# Minibinder variants against DNA polymerase III subunit chi

The target was DNA polymerase III subunit chi from Alteromonadaceae.

Target sequence: MPQVTFWQLSDGKDAGESRACDLIASAYAQRQKCVVYCANKSSAEAVDELLWQLPADRFVPHNLCGEGPGAGTPVEICWQENQLSRRNLIVNLSGEMLTSPRSYQTIYDFVPVADDAKQAARVRYKQYQQAGCQLQFKSADS

Starting binder sequence: GFPEMTAKALKLAVEYIDENGLRETATDDELEFVLFVFAMIESKAAGFDKEEGRRIFAEVLKQFRQ

All structures and effects on binding were computed, not measured, and each verdict reflects a model's assessment of the predicted interface.

## 1. Phe36Ile

Phe36Ile gave a predicted loss against the starting design, which remained the template, meaning the best design so far. In the binder's second helix, Phe36 had rested against target Gly68, Pro69 and Thr73. With isoleucine, the binder could not be placed confidently. A flat ring probably covered this target loop better than a shorter, branched side chain.

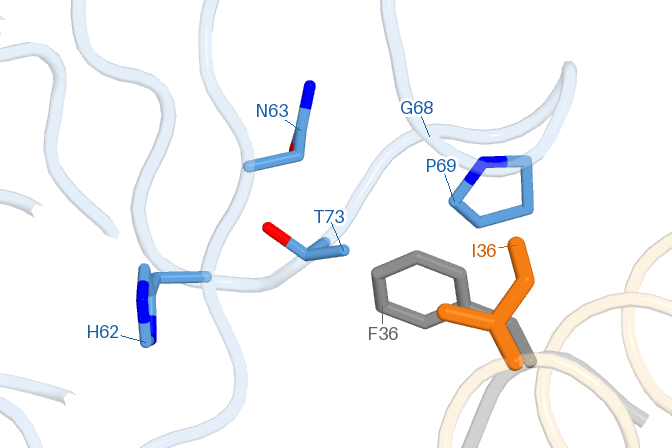
Phe36Ile overlaid on the template's pose, with the old side chain gray, the new one orange and target residues, including Gly68, Pro69 and Thr73, blue. Dashes in these pictures mark polar contacts in a single prediction; the discussion ignores those that don't recur across predictions.

## 2. Glu52Ile

Glu52Ile was predicted to be tolerated, and the template stood. Glu52, in the binder's third helix, had only grazed target Ala56, and isoleucine found no lasting contact. Extra hydrophobicity seldom helps without a surface to bury it against.

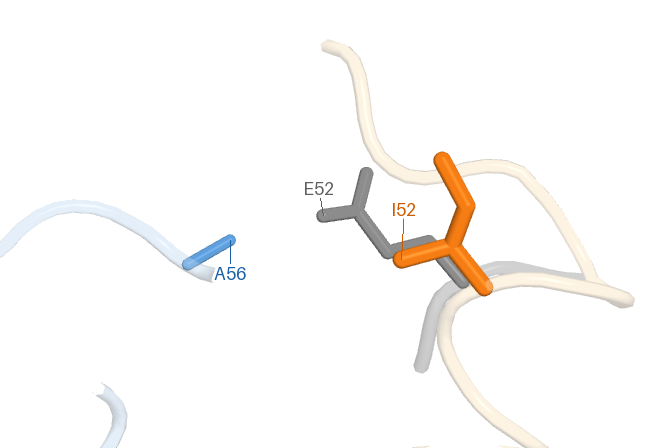
Glu52Ile beside target Ala56.

## 3. Phe36Thr

Phe36Thr was predicted to be damaging and was set aside. The ring that had met target Gly68, Pro69 and Thr73 was gone, and no reliable complex emerged. Since polar threonine and hydrophobic isoleucine both fell short, size and shape seemed to matter here.

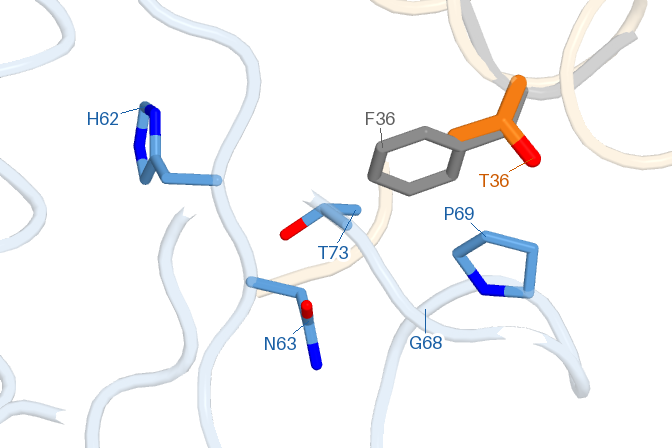
Phe36Thr laid onto the template's pose near target Gly68, Pro69 and Thr73.

## 4. Phe33Gln

Predicted binding hardly changed with Phe33Gln, so the candidate was not adopted. In the second helix, phenylalanine had lain against target Thr73 and Pro74. Glutamine instead touched target Pro69 and Ala71 and hydrogen-bonded to the Gly72 backbone.

The binder shifted, losing some packing by its Phe2, Pro3 and Met40, while its Lys44 gained hydrogen bonds to the target backbone and its Lys50 formed a salt bridge with target Asp48. These changes may have cancelled out.

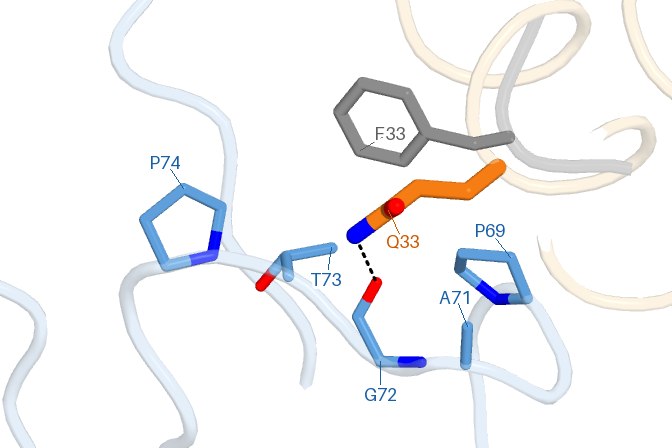
Phe33Gln with target Pro69, Ala71, Gly72, Thr73 and Pro74.

## 5. Gln63Leu

A predicted loss followed Gln63Leu, leaving the template in place. From the third helix, glutamine had leaned on target Tyr28 and Arg31, whereas leucine left the binder's placement uncertain. A branched, wholly nonpolar side chain may have suited these partly polar neighbours poorly.

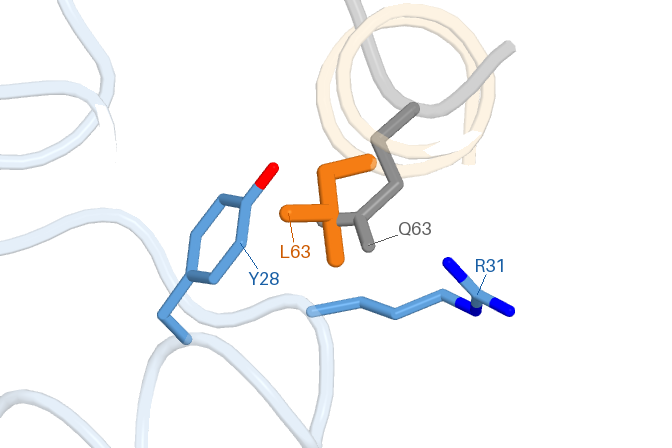
Gln63Leu superimposed on the template's pose beside target Tyr28 and Arg31.

## 6. Gln63Trp

Gln63Trp was neutral in the prediction and was not kept. Tryptophan retained the contacts with target Tyr28 and Arg31 and also reached Gln32 and Lys33. Its broad ring, which carries a polar NH, may have fitted where leucine did not, although the wider contact brought no advantage.

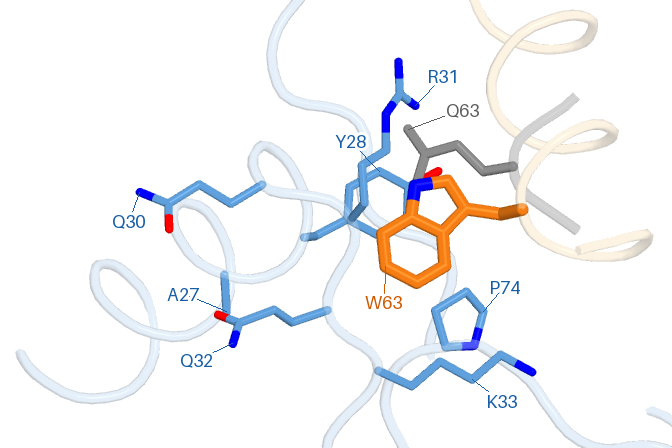
Gln63Trp among target residues including Tyr28, Arg31, Gln32 and Lys33.

## 7. Ile41Ala

Ile41Ala produced a predicted gain and became the template. Both side chains touched target Phe59 from the second helix, but with alanine the binder settled differently. Binder Val37 reached target Pro61, and binder Lys50 paired with target Asp48 while lying against Trp52. Binder Phe2, Pro3 and Met40 lost their respective contacts with target Gly68, Trp52 and Pro61.

The smaller residue may have let the helix sit more comfortably over Phe59. Phe33Gln had caused several of the same changes without benefit, so the new salt bridge was unlikely to be the whole explanation.

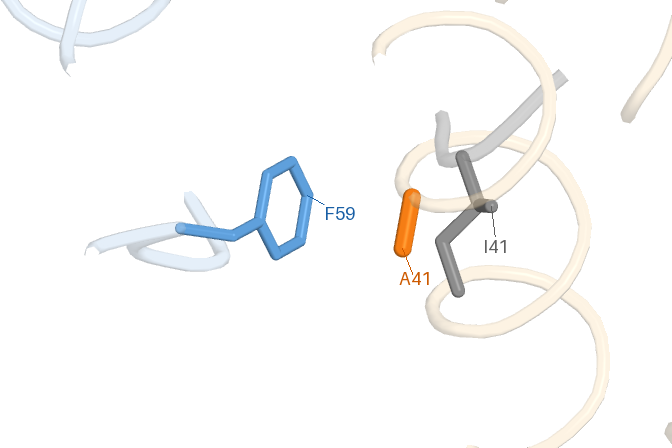
Ile41Ala next to target Phe59.

## 8. Asp49Thr

Asp49Thr brought a large predicted gain and joined Ile41Ala in the template. In the loop before the third helix, either residue only brushed target Trp52. The new contacts lay elsewhere: binder Phe36 met target Phe59, and binder Lys44 hydrogen-bonded to the backbone of target Pro55 and Arg58. The effect was probably indirect, perhaps through a change in loop shape or the removal of a negative charge.

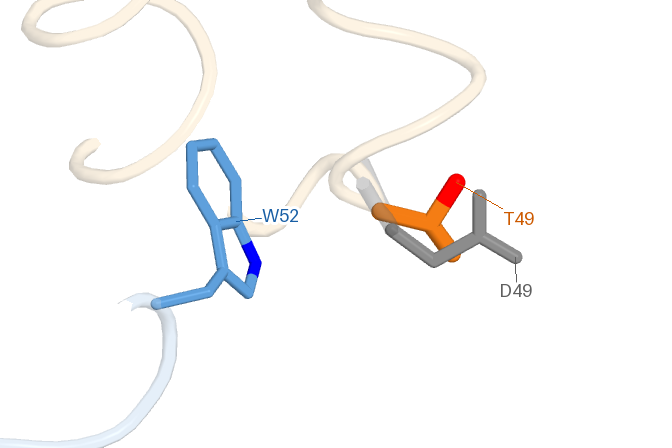
Asp49Thr near target Trp52.

## 9. Ala41Ser/Phe48Tyr

Together, Ala41Ser/Phe48Tyr were predicted to be tolerated, and neither was carried forward. Serine made fainter contact with target Phe59 than alanine had, while binder loop residue 48 skimmed target Trp52 with either ring. Each mutation added only a hydroxyl, which these positions apparently could accommodate.

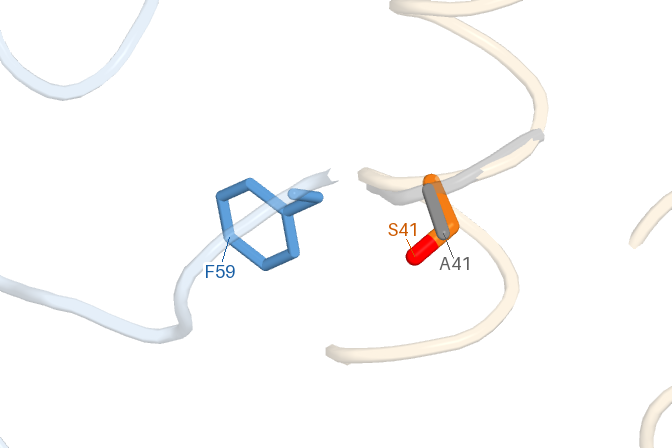
The Ala41Ser mutation beside target Phe59.

## 10. Arg54Glu

Arg54Glu was predicted to be severely damaging and was dropped. Arginine in the third helix had formed a salt bridge with target Glu67, and the candidate yielded no trustworthy arrangement of the chains. In this template, the reversal plausibly replaced attraction with uncompensated repulsion.

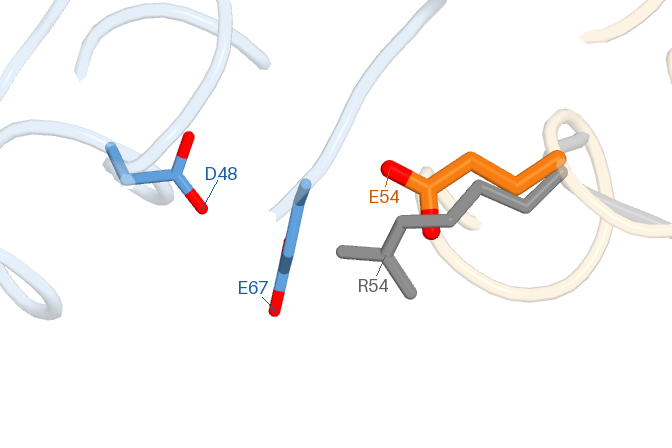
Arg54Glu overlaid on the template's pose with target Asp48 and Glu67.

## 11. Lys44Arg

Lys44Arg made little predicted difference, so lysine stayed. From the second helix, lysine had hydrogen-bonded to the backbone of target Trp52, Pro55 and Arg58. Arginine preserved those bonds, added one to Gln53 and still lay against Trp52 and Phe59, though no longer against Arg58. The backbone of binder Phe48 gained a hydrogen bond to target Trp52, while binder Phe36 lost target Phe59. Either long, positive hydrogen-bond donor seemed to serve.

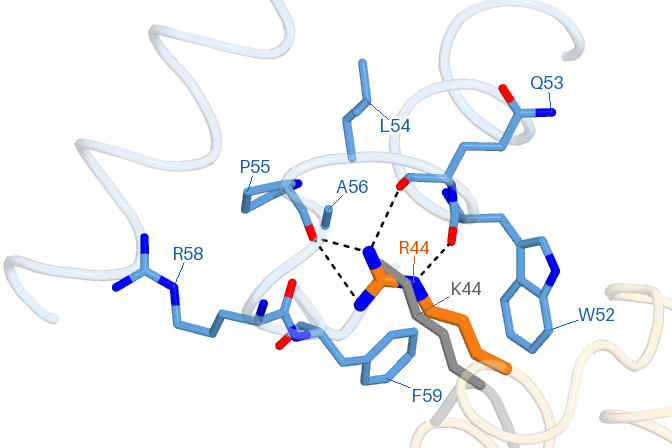
Lys44Arg with target residues including Trp52, Gln53, Pro55, Arg58 and Phe59.

## 12. Lys50Ile

With Lys50Ile came a large predicted loss, and the template was retained. Lysine in the third helix had formed a salt bridge with target Asp48, rested on Trp52 and hydrogen-bonded to His62. Isoleucine gave no dependable pose, probably because it lacked both the reach and the charged tip.

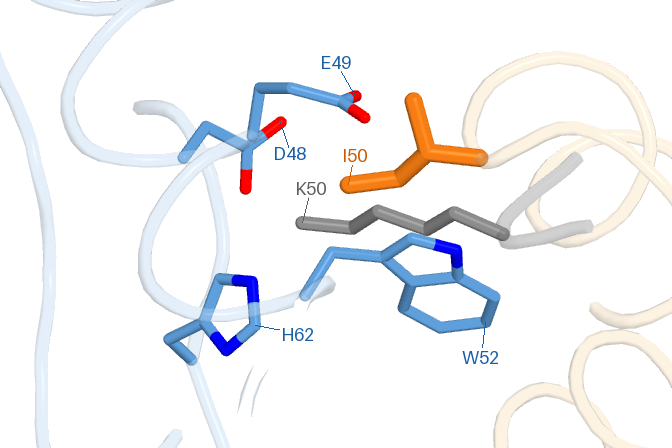
Lys50Ile with target Asp48, Glu49, Trp52 and His62.

## 13. Asp29Glu

The mutation Asp29Glu was predicted to be tolerated but was not taken up. Both acids touched target Ala71 from the second helix, suggesting that a little extra length mattered little there.

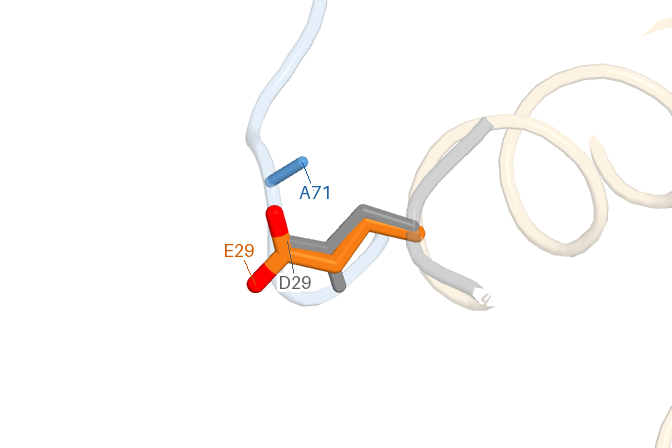
Asp29Glu alongside target Ala71.

## 14. Glu51Lys/Arg54Glu

Glu51Lys/Arg54Glu was predicted to be advantageous, and both third-helix mutations entered the template. Binder residue 51 had no persistent target contact before or after. Binder Glu54 sat near the like charge of target Glu67, where arginine had made a salt bridge. Binder Lys50, however, now paired with Glu67, giving up its hydrogen bond to target His62.

Because Arg54Glu alone had caused a large predicted loss on the same template, Glu51Lys evidently compensated, perhaps by rebalancing local charge. Whether it would have helped by itself was not tested.

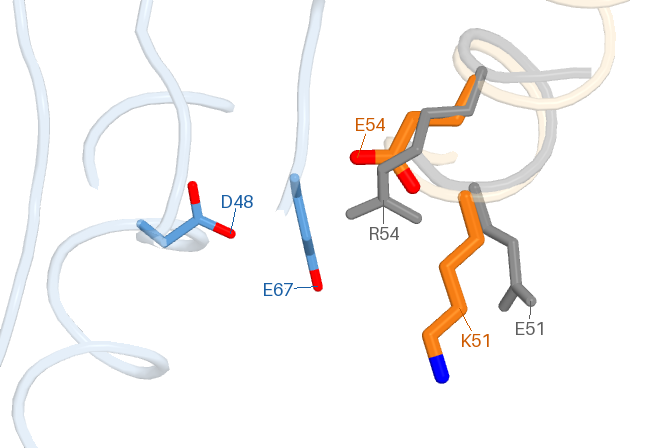
Glu51Lys/Arg54Glu with target Asp48 and Glu67.

## 15. Asp29Pro/Lys44Glu

The candidate Asp29Pro/Lys44Glu suffered a large predicted loss and was discarded. Binder Asp29 had touched target Ala71, and binder Lys44 had bonded to the backbone of target Trp52, Pro55 and Arg58. The mutated complex could not be modelled with confidence. Glutamate could not have donated those hydrogen bonds, and proline may have disturbed the second helix, but their effects could not be separated.

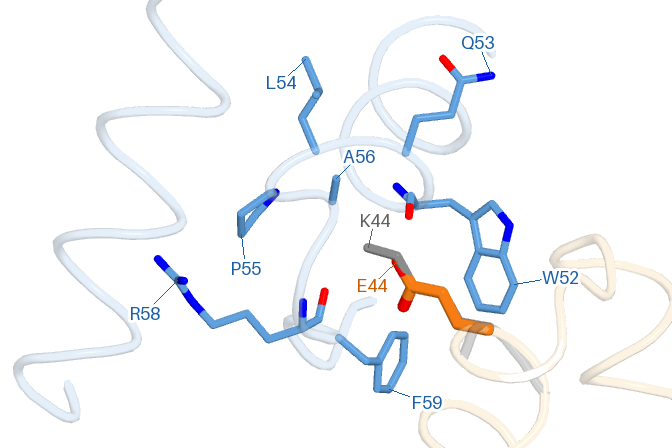
Lys44Glu laid onto the template's pose near target Trp52, Pro55, Arg58 and Phe59.

## 16. Phe57Ile

Phe57Ile was predicted to be highly damaging and was not retained. The ring had reached from the third helix to target Pro69, and without it the binder's position became unclear. Aromatic rings often stack well on proline, an interaction that isoleucine presumably could not replace.

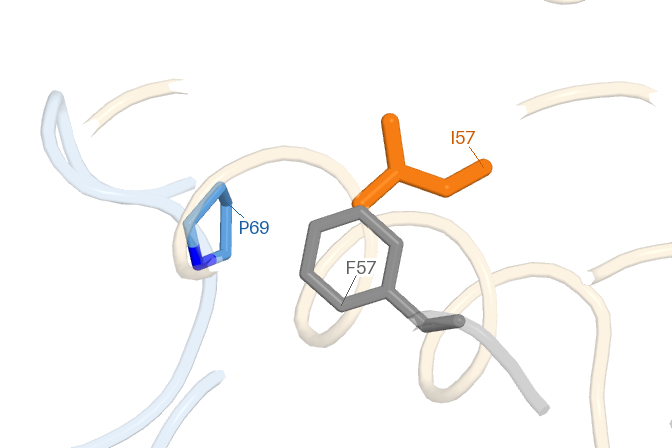
Phe57Ile superimposed on the template's pose beside target Pro69.

## The best design and what the target favors

Candidate 14, carrying Ile41Ala/Asp49Thr/Glu51Lys/Arg54Glu, was the best overall, with a confidently modelled interface and a large predicted gain over the start.

Final binder sequence: GFPEMTAKALKLAVEYIDENGLRETATDDELEFVLFVFAMAESKAAGFTKKEGERIFAEVLKQFRQ

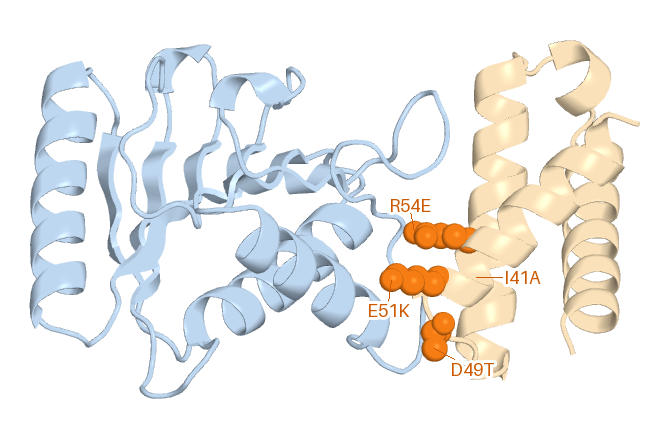
The final complex, with the target pale blue, the binder pale orange and side chains that differ from the start as orange spheres.

The predictions favor aromatic rings at binder positions 36 and 57, against target Pro69. Binder Val37 and Met40 supplied further hydrophobic contact across target Pro61, Trp52 and Phe59, and binder Glu32 bonded to the target Gly70 backbone, though none of these was varied. A small residue is favored at binder position 41, and threonine over aspartate at 49.

Long, positive side chains are favored at binder position 44, where lysine or arginine can bond to the target backbone, and at 50, where lysine meets target Asp48 and Glu67. Binder positions 29, 33, 48, 52 and 63 each accepted a substitution without benefit. The predictions argue against smaller branched residues at 36 or 57, isoleucine at 50, leucine at 63, the Asp29Pro/Lys44Glu combination, and glutamate at 54 unless lysine accompanies it at 51.